# Side-chain swaps in a minibinder against a HypC/HybG/HupF family chaperone

The target was a bacterial hydrogenase formation chaperone of the HypC/HybG/HupF family.

Target sequence: MCLAIPGKIISFEHLKDSPLMAKVSFGGIVKSVCMDWLPDSQVGDYVMVHVGYAISKVDEDEAEETLRLVKEMENQLNNDLNNN

Starting binder sequence: SDEEEEAGASPEDRRLMRLLRWLKRQVELLDPNQPEQLREESIQLLKIMRLLAKMKGSKKSKRRFIRILRRAKRKFPKEYRDDAERIIREVEN

The two are predicted to dock like this:
Amino acid sequence: MCLAIPGKIISFEHLKDSPLMAKVSFGGIVKSVCMDWLPDSQVGDYVMVHVGYAISKVDEDEAEETLRLVKEMENQLNNDLNNN
Amino acid sequence: SDEEEEAGASPEDRRLMRLLRWLKRQVELLDPNQPEQLREESIQLLKIMRLLAKMKGSKKSKRRFIRILRRAKRKFPKEYRDDAERIIREVEN
């Protein structure tokens, strides 16, 4: 999915000679995300992630509503495919 | 501010307003210099926009949604602009 979706920062990865990376959870799936645009972020913060980069902070309520919308969209896509 | 609007709105309308903020950001991220990504994102956004068009909202929320839809239509590849226009008409009614 190319859309920007929110995730929760679980931990930071501090690798030598690497961009600032964090593990971000998207409702159970964890991916490494570049945090260079949001260096003041902390574990537990919610961030909007687009194409592997955290682009903004979001509050928890906004993140939860967005994830529900994305899940509902995925469910409707599955129903449409099944009804074909 | 969003906080002042949230205090006066129903729970369903506040939910729609939050989703419209997210949607506006998706439309802002559309990049005409990335045509494959633009096409894929436009398809995904149309599906989400159809979902949002079914939600009940205030006149204020519907006006905000229409502004976002028109901005998206101008950025979409030509083959998706009629679909965006149909959603605009649905929200207006």

Binding was never measured, and every structure and outcome described here is a computational prediction.

## 1. L19M, Q26F and L51I

Three binder residues were swapped together. Leu19 had rested against target Glu65 and Leu69, Gln26 had hydrogen-bonded to the backbone of target Ala4, and Leu51 had met target Leu69, Glu72 and Met73. The mutant was a poorer predicted binder than the starting design, which remained the incumbent. It could not be placed reliably on the target. Phenylalanine cannot make the glutamine's hydrogen bond, but any of the swaps may have been responsible.

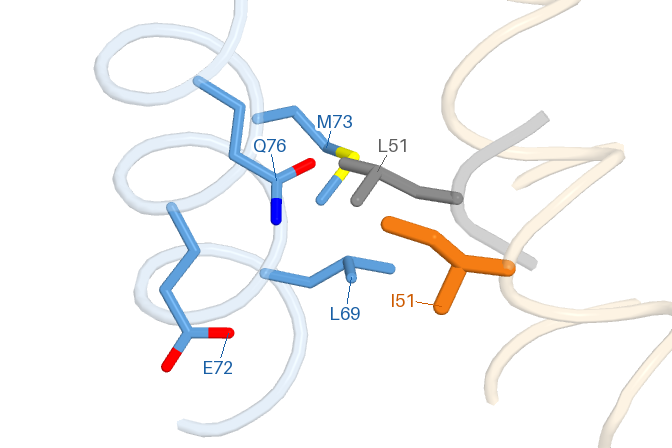
The L51I swap beside target Leu69, Glu72, Met73 and Gln76, with the old side chain in gray, the new one in orange and target residues in blue. In every panel, a dashed line is a polar contact in that particular model; the description keeps to bonds found in a majority of the models.

## 2. R71K

Binder Arg71, in helix 4, had no persistent contact with the target. Its swap to lysine was computed to be neutral and was not kept. Lysine also stayed clear of the target, as might be expected of a charge-preserving change outside the interface.

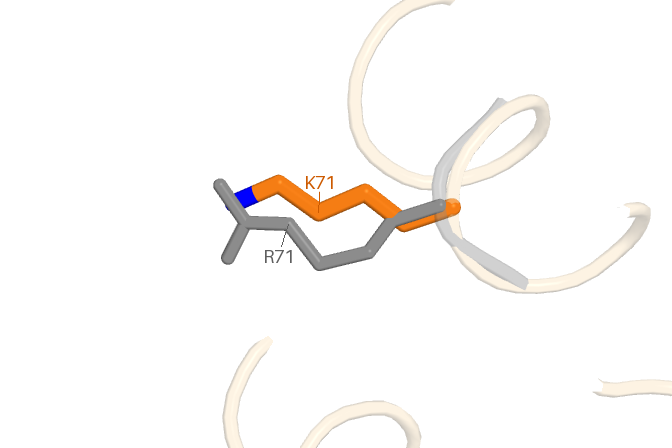
The R71K swap, with no target residue near enough to be drawn.

## 3. R15K, L29M and L52F

In the incumbent, Arg15 formed a salt bridge with target Glu65, Leu29 leaned on target Ile55, and Leu52 touched target Leu69. The combined swaps were computed to be unfavorable and were discarded. The binding mode became uncertain. A shorter cation or reshaped hydrophobic side chains could have spoiled the fit, but their effects could not be separated.

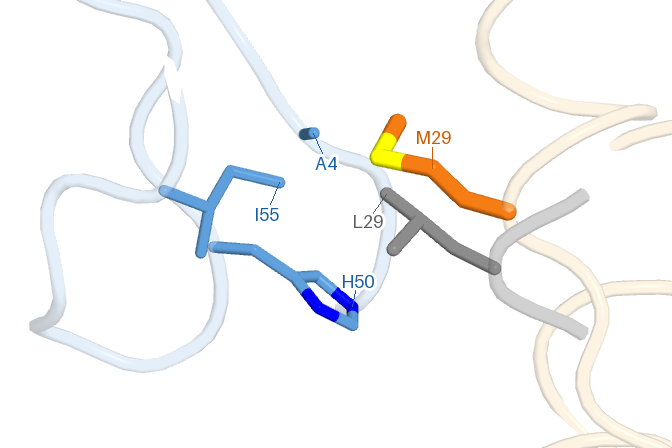
The L29M swap with target Ala4, His50 and Ile55.

## 4. M17L

Met17, in binder helix 2, made no lasting target contact. The leucine mutant was neither a better nor a poorer predicted binder, and the incumbent stood. Leu17 likewise lay outside the interface, while binder Trp22 picked up a contact with target Val70 to no evident benefit.

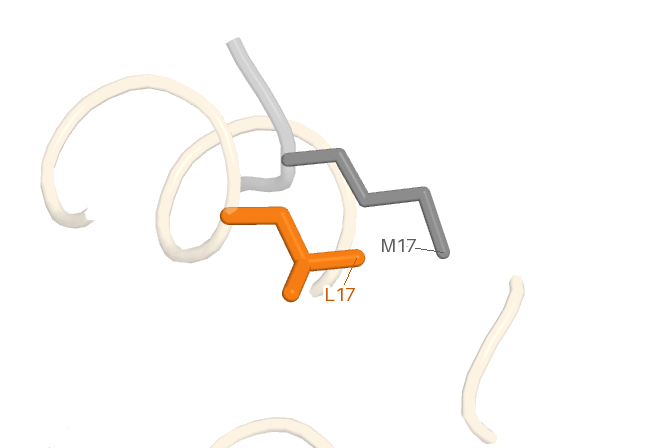
The M17L swap, with no target residue within drawing range.

## 5. W22Y

Binder Trp22 hydrogen-bonded to the backbone of target Ala4 and lay against target Met48, Thr66 and Leu69. Tyrosine gave a better predicted binder, and this mutant became the incumbent. Tyr22 retained the same partners and the hydrogen bond, so the contacts did not explain the gain. Both side chains combine an aromatic face with a hydrogen-bond donor, which appeared to suit this site.

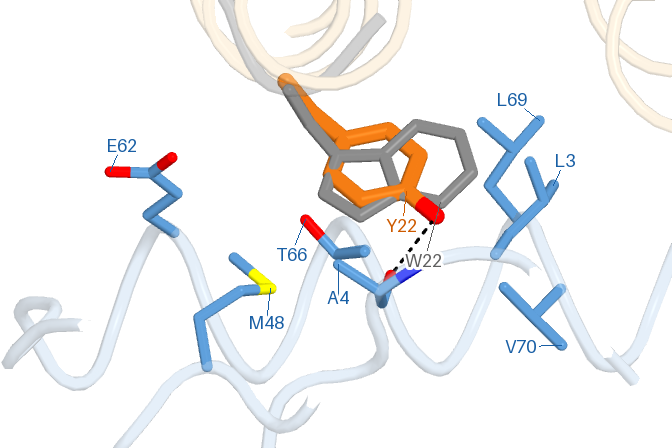
The W22Y swap among target Leu3, Ala4, Met48, Glu62, Thr66, Leu69 and Val70.

## 6. Y22N, L45V and I48Y

Binder Tyr22 bonded to the target's Ala4 backbone and contacted its Met48, Thr66 and Leu69. Binder Leu45 touched target Leu3, and binder Ile48 met target Leu69 and Met73. Swapping all three was computed to be strongly unfavorable, and the mutant was dropped. No dependable complex emerged. Removing a ring at 22, shortening 45 and enlarging 48 may each have disrupted the packing.

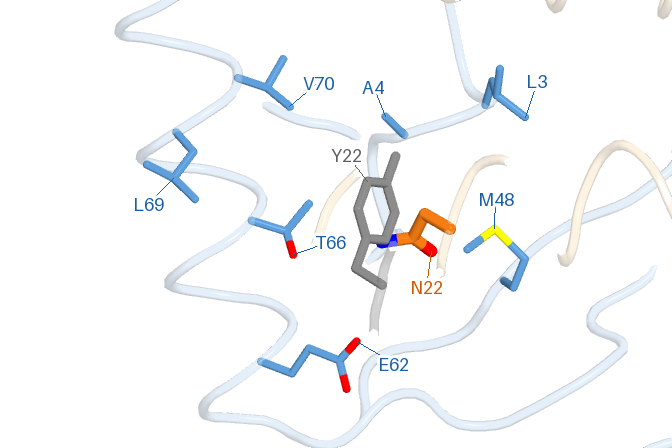
The Y22N swap among target Leu3, Ala4, Met48, Glu62, Thr66, Leu69 and Val70.

## 7. L51K

Leu51, in binder helix 3, sat against target Leu69, Glu72 and Met73. With lysine there, the design was a poorer predicted binder and was set aside. Lys51 only grazed Leu69 and Glu72, and binder Tyr22 lost touch with Leu69. Despite the nearby glutamate, no salt bridge appeared, suggesting that this position was more useful for hydrophobic packing than for charge pairing.

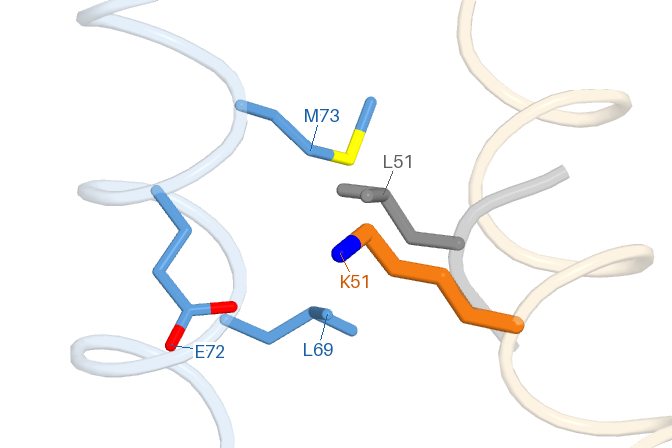
The L51K swap beside target Leu69, Glu72 and Met73.

## 8. Q26M, E41L and L45Y

These binder positions faced the target's N-terminal segment. Gln26 bonded to the Ala4 backbone, Glu41 touched Cys2 and Leu3 while hydrogen-bonding to target His50, and Leu45 contacted Leu3. The mutant was a much poorer predicted binder and was not retained. Its position on the target was unresolved. Lost hydrogen bonding at 26 and 41 and crowding by Tyr45 were plausible causes, though none was isolated.

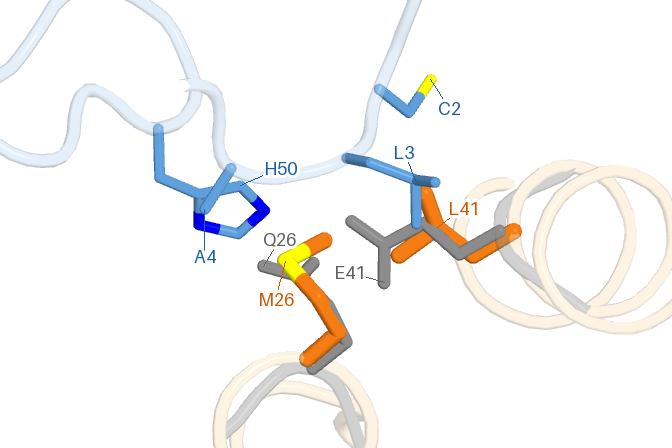
The E41L and Q26M swaps, laid onto the earlier design's pose, with target Cys2, Leu3, Ala4 and His50.

## 9. R21H

In the incumbent, binder Arg21 only brushed target Glu62. Histidine was computed to make little difference, so arginine stayed. His21 was similarly marginal, and binder Tyr22 lost its contact with target Leu69. Position 21 probably contributed little in this arrangement.

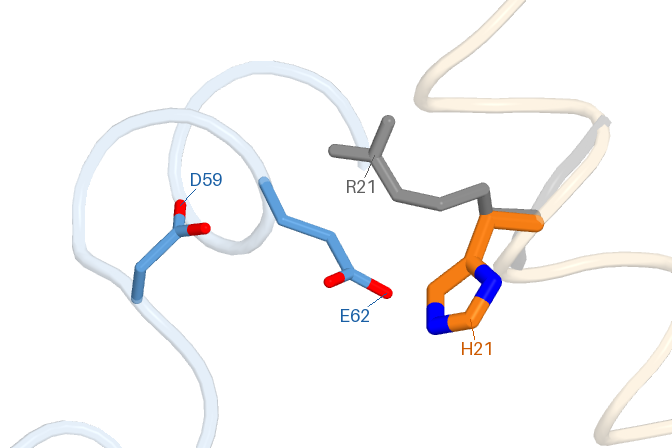
The R21H swap near target Asp59 and Glu62.

## 10. L19P

Binder Leu19 lay against target Glu65 and Leu69. The proline mutant was a comparable predicted binder and did not displace the incumbent. Pro19 scarcely reached Leu69, while binder Arg18 gained a contact with target Asp61. Proline usually strains a helix, and the contacts did not clearly explain why it was tolerated.

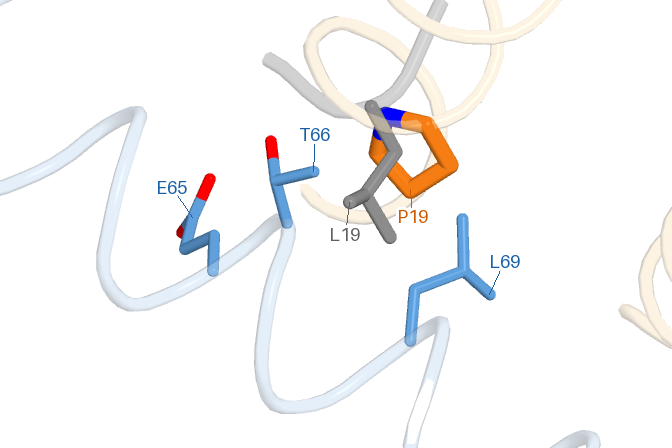
The L19P swap with target Glu65, Thr66 and Leu69.

## 11. Q26K

Binder Gln26, which touched target Ala4 and hydrogen-bonded to its backbone, was swapped for lysine. The change was computed to be highly unfavorable and was rejected. The model no longer settled on a binding mode. A long, charged side chain was probably hard to accommodate against the nonpolar Leu3 and Ala4 of the target, where a neutral amide could pair with the backbone.

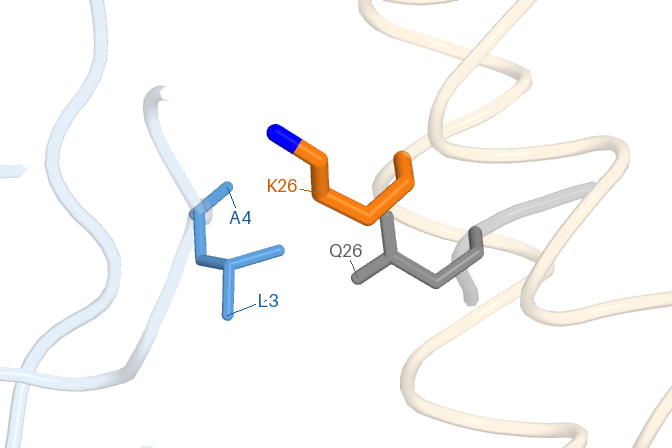
The Q26K swap beside target Leu3 and Ala4.

## 12. Q44F

Binder Gln44 contacted target Met1 and Leu3 and hydrogen-bonded to the backbone of target Cys2 and Leu3. Phenylalanine made a poorer predicted binder, and glutamine was kept. The mutant could not be positioned with certainty. A rigid ring with no polar groups may have been a poor match for this exposed stretch of backbone.

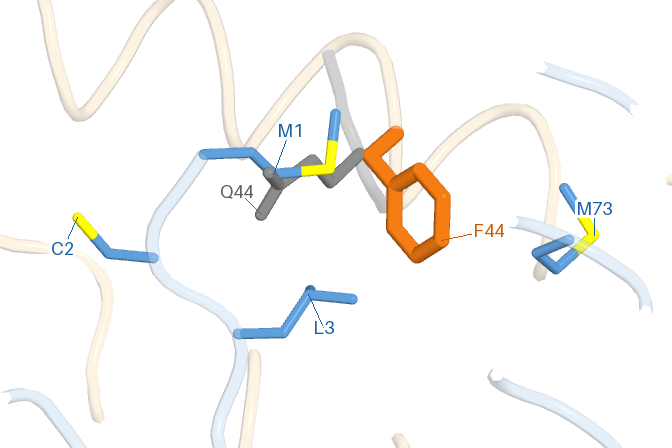
The Q44F swap with target Met1, Cys2, Leu3 and Met73.

## 13. Q26N

Binder Gln26, the hydrogen-bond partner of the target's Ala4 backbone, was shortened to asparagine. This swap was computed to be favorable and joined Tyr22 in a new incumbent. Asn26 preserved the hydrogen bond and came to rest against target Leu3. The shorter amide probably allowed a closer fit with less flexibility. Together with the lysine mutant, this pointed to a preference for a compact, uncharged polar group.

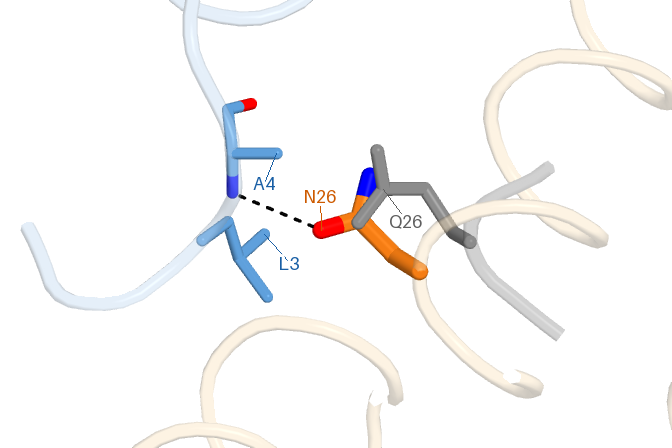
The Q26N swap beside target Leu3 and Ala4.

## 14. E41R

Binder Glu41 touched target Cys2 and Leu3 and hydrogen-bonded to target His50. Reversing its charge left predicted binding essentially unchanged, and the swap was not adopted. Arg41 still bonded to His50 and added a bond to the Cys2 backbone, while binder Tyr22 reached target Val70. However, binder Gln44 lost its backbone hydrogen bonds and binder Leu29 left target Ile55. Gains and losses may have canceled, and the sign of the charge seemed unimportant.

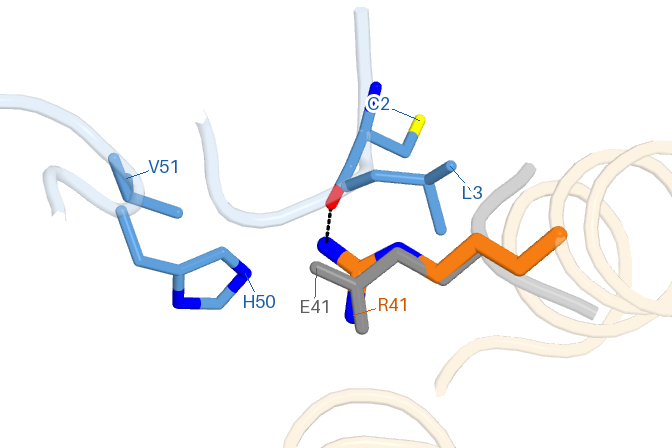
The E41R swap with target Cys2, Leu3, His50 and Val51.

## 15. R21Q

Binder Arg21 still made only glancing contact with target Glu62. Glutamine was computed to be neutral, leaving the incumbent in place. Gln21 had no regular target partner, and binder Gln44 lost its bond to the backbone of target Cys2. As with histidine, the result suggested that little depended on this arginine.

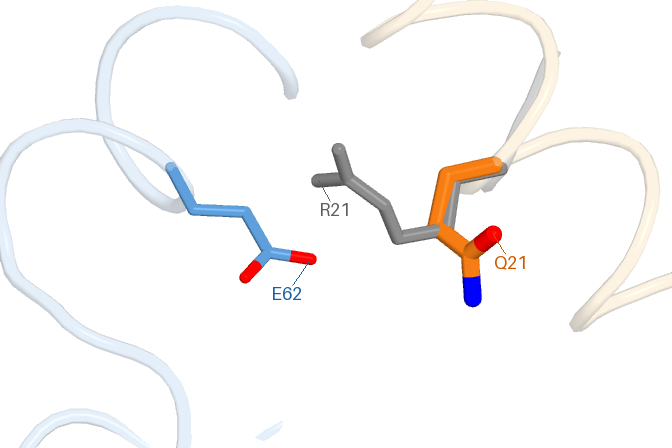
The R21Q swap near target Glu62.

## 16. I48K

Binder Ile48, in helix 3, made hydrophobic contact with target Leu69 and Met73. The lysine mutant was a far better predicted binder and took over as the incumbent. Lys48 lay along target Leu3 and Met73 and formed a salt bridge with target Glu74. Its hydrocarbon stem probably preserved packing while its amine reached a charge that isoleucine could not pair with.

The binder also shifted on the target. Its Arg18 gained a salt bridge with Glu62 and its Arg15 came against Leu69, while its Arg15 and Leu19 stopped packing against Glu65 and its Tyr22 lost the Ala4 hydrogen bond. The gain may therefore have reflected the whole rearrangement.

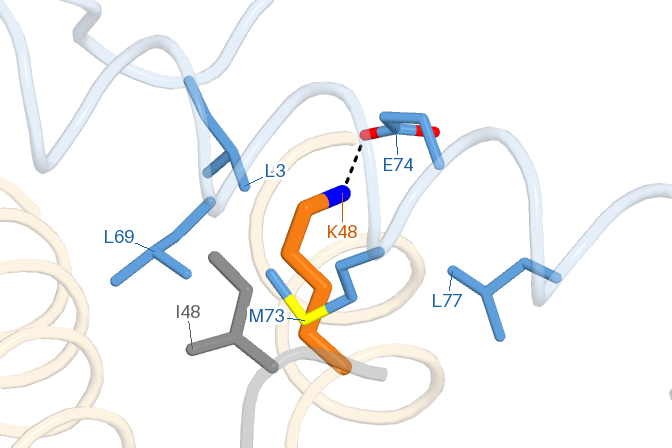
The I48K swap among target Leu3, Leu69, Met73, Glu74 and Leu77.

## 17. Q37M

Binder Gln37 lay at the fringe of target His50 and Val51. Swapping it for methionine had no appreciable computed effect and was not carried forward. Met37 did settle against Val51, but this peripheral hydrophobic contact apparently added little.

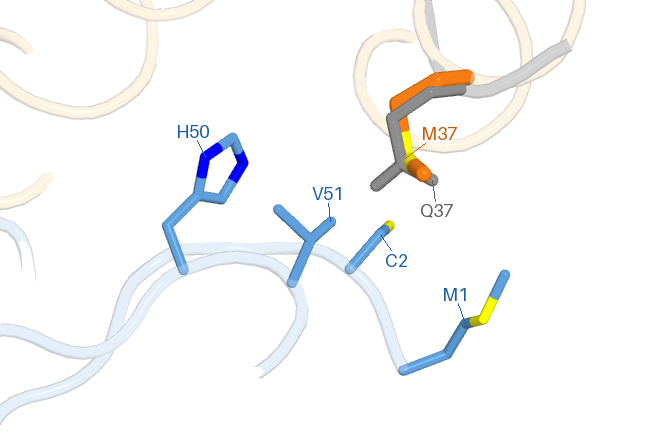
The Q37M swap with target Met1, Cys2, His50 and Val51.

## 18. Y22W, N33K and Q34E

Binder Tyr22 now rested on target Thr66 and Val70, whereas Asn33 and Gln34, in a binder loop, had no sustained target contact. Together the swaps were computed to be favorable, and all three entered the incumbent.

Trp22 kept the tyrosine's partners, added target Leu3 and Met73, and restored the Ala4 backbone hydrogen bond. Lys33 and Glu34 stayed off the target. Elsewhere, binder Arg25 hydrogen-bonded to target Ser56, Leu52 reached target Met73, and Lys48 traded target Leu3 for Leu77. The larger ring may have suited the shifted interface, although tyrosine had been preferred earlier. The loop swaps were not tested separately, so the gain could not be assigned to tryptophan.

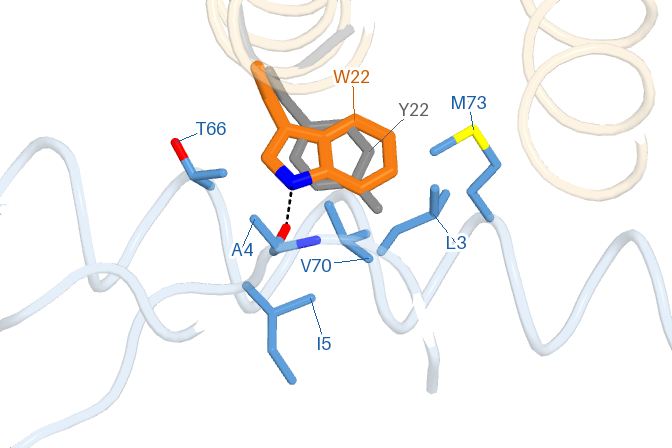
The Y22W swap among target Leu3, Ala4, Ile5, Thr66, Val70 and Met73.

## 19. L19H

Binder Leu19 by now touched only target Leu69. Histidine produced a much poorer predicted binder and was rejected. His19 contacted both Leu69 and Met73, but binder Trp22 lost Met73 and binder Arg18 lost its packing and salt bridge with target Glu62. Because the small proline had been tolerated before the shift, the likelier problem was a polar ring intruding on a hydrophobic patch, rather than the absence of leucine.

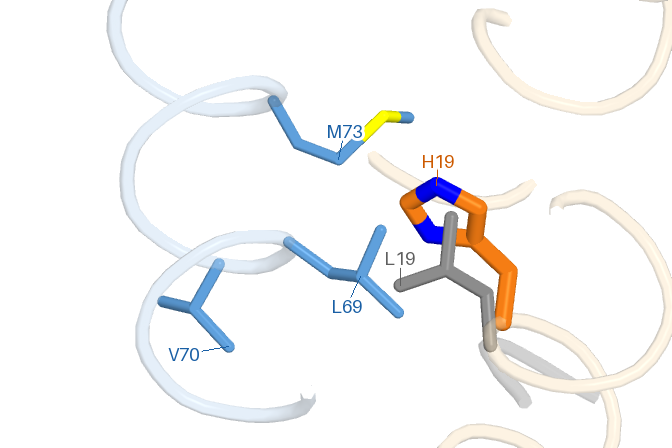
The L19H swap with target Leu69, Val70 and Met73.

## Final design and target preferences

The best design was mutant 18, a far better predicted binder than the start, with a confidently modelled interface. It carried Q26N, N33K, Q34E and I48K, and position 22 had returned to tryptophan.

Final binder sequence: SDEEEEAGASPEDRRLMRLLRWLKRNVELLDPKEPEQLREESIQLLKKMRLLAKMKGSKKSKRRFIRILRRAKRKFPKEYRDDAERIIREVEN

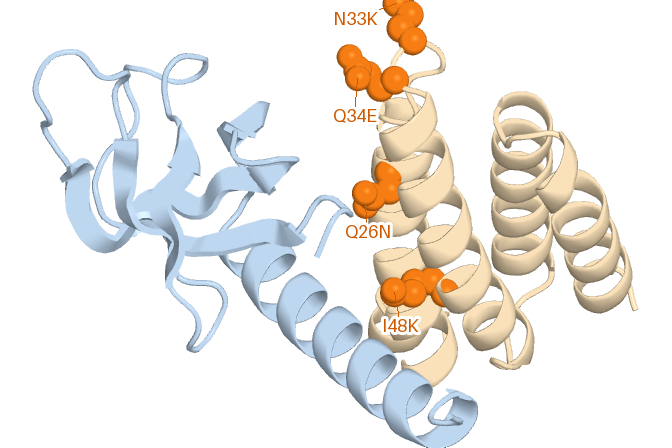
The final complex, with the target in pale blue, the binder in pale orange and side chains differing from the start as orange spheres.

The predictions favored a binder whose helices 2 and 3 engaged both the target's N-terminal segment and its helical face from Glu62 to Leu77. Between these regions, binder position 22 suited an aromatic hydrogen-bond donor, with the choice of tyrosine or tryptophan apparently depending on context. Position 26 suited a short neutral amide directed at the Ala4 backbone. Polar side chains at 41 and 44 lay against target Cys2 and Leu3, with 41 bonding to His50.

Binder leucines at 19, 29, 45, 51 and 52 covered target Leu3, Ile55, Leu69, Met73 and Leu77, although 29, 45 and 52 were never varied alone. Positive charge was favored where it reached an acidic partner: Lys48, the swap with the largest gain, paired with target Glu74, and binder Arg18 paired with Glu62. Binder Arg21 also bridged to Glu62 in the final model, but had been replaceable earlier.

The predictions argued against lysine at 26 or 51, phenylalanine at 44 and histidine at 19, and showed little to gain from the swaps tried at 17, 21, 37 and 71.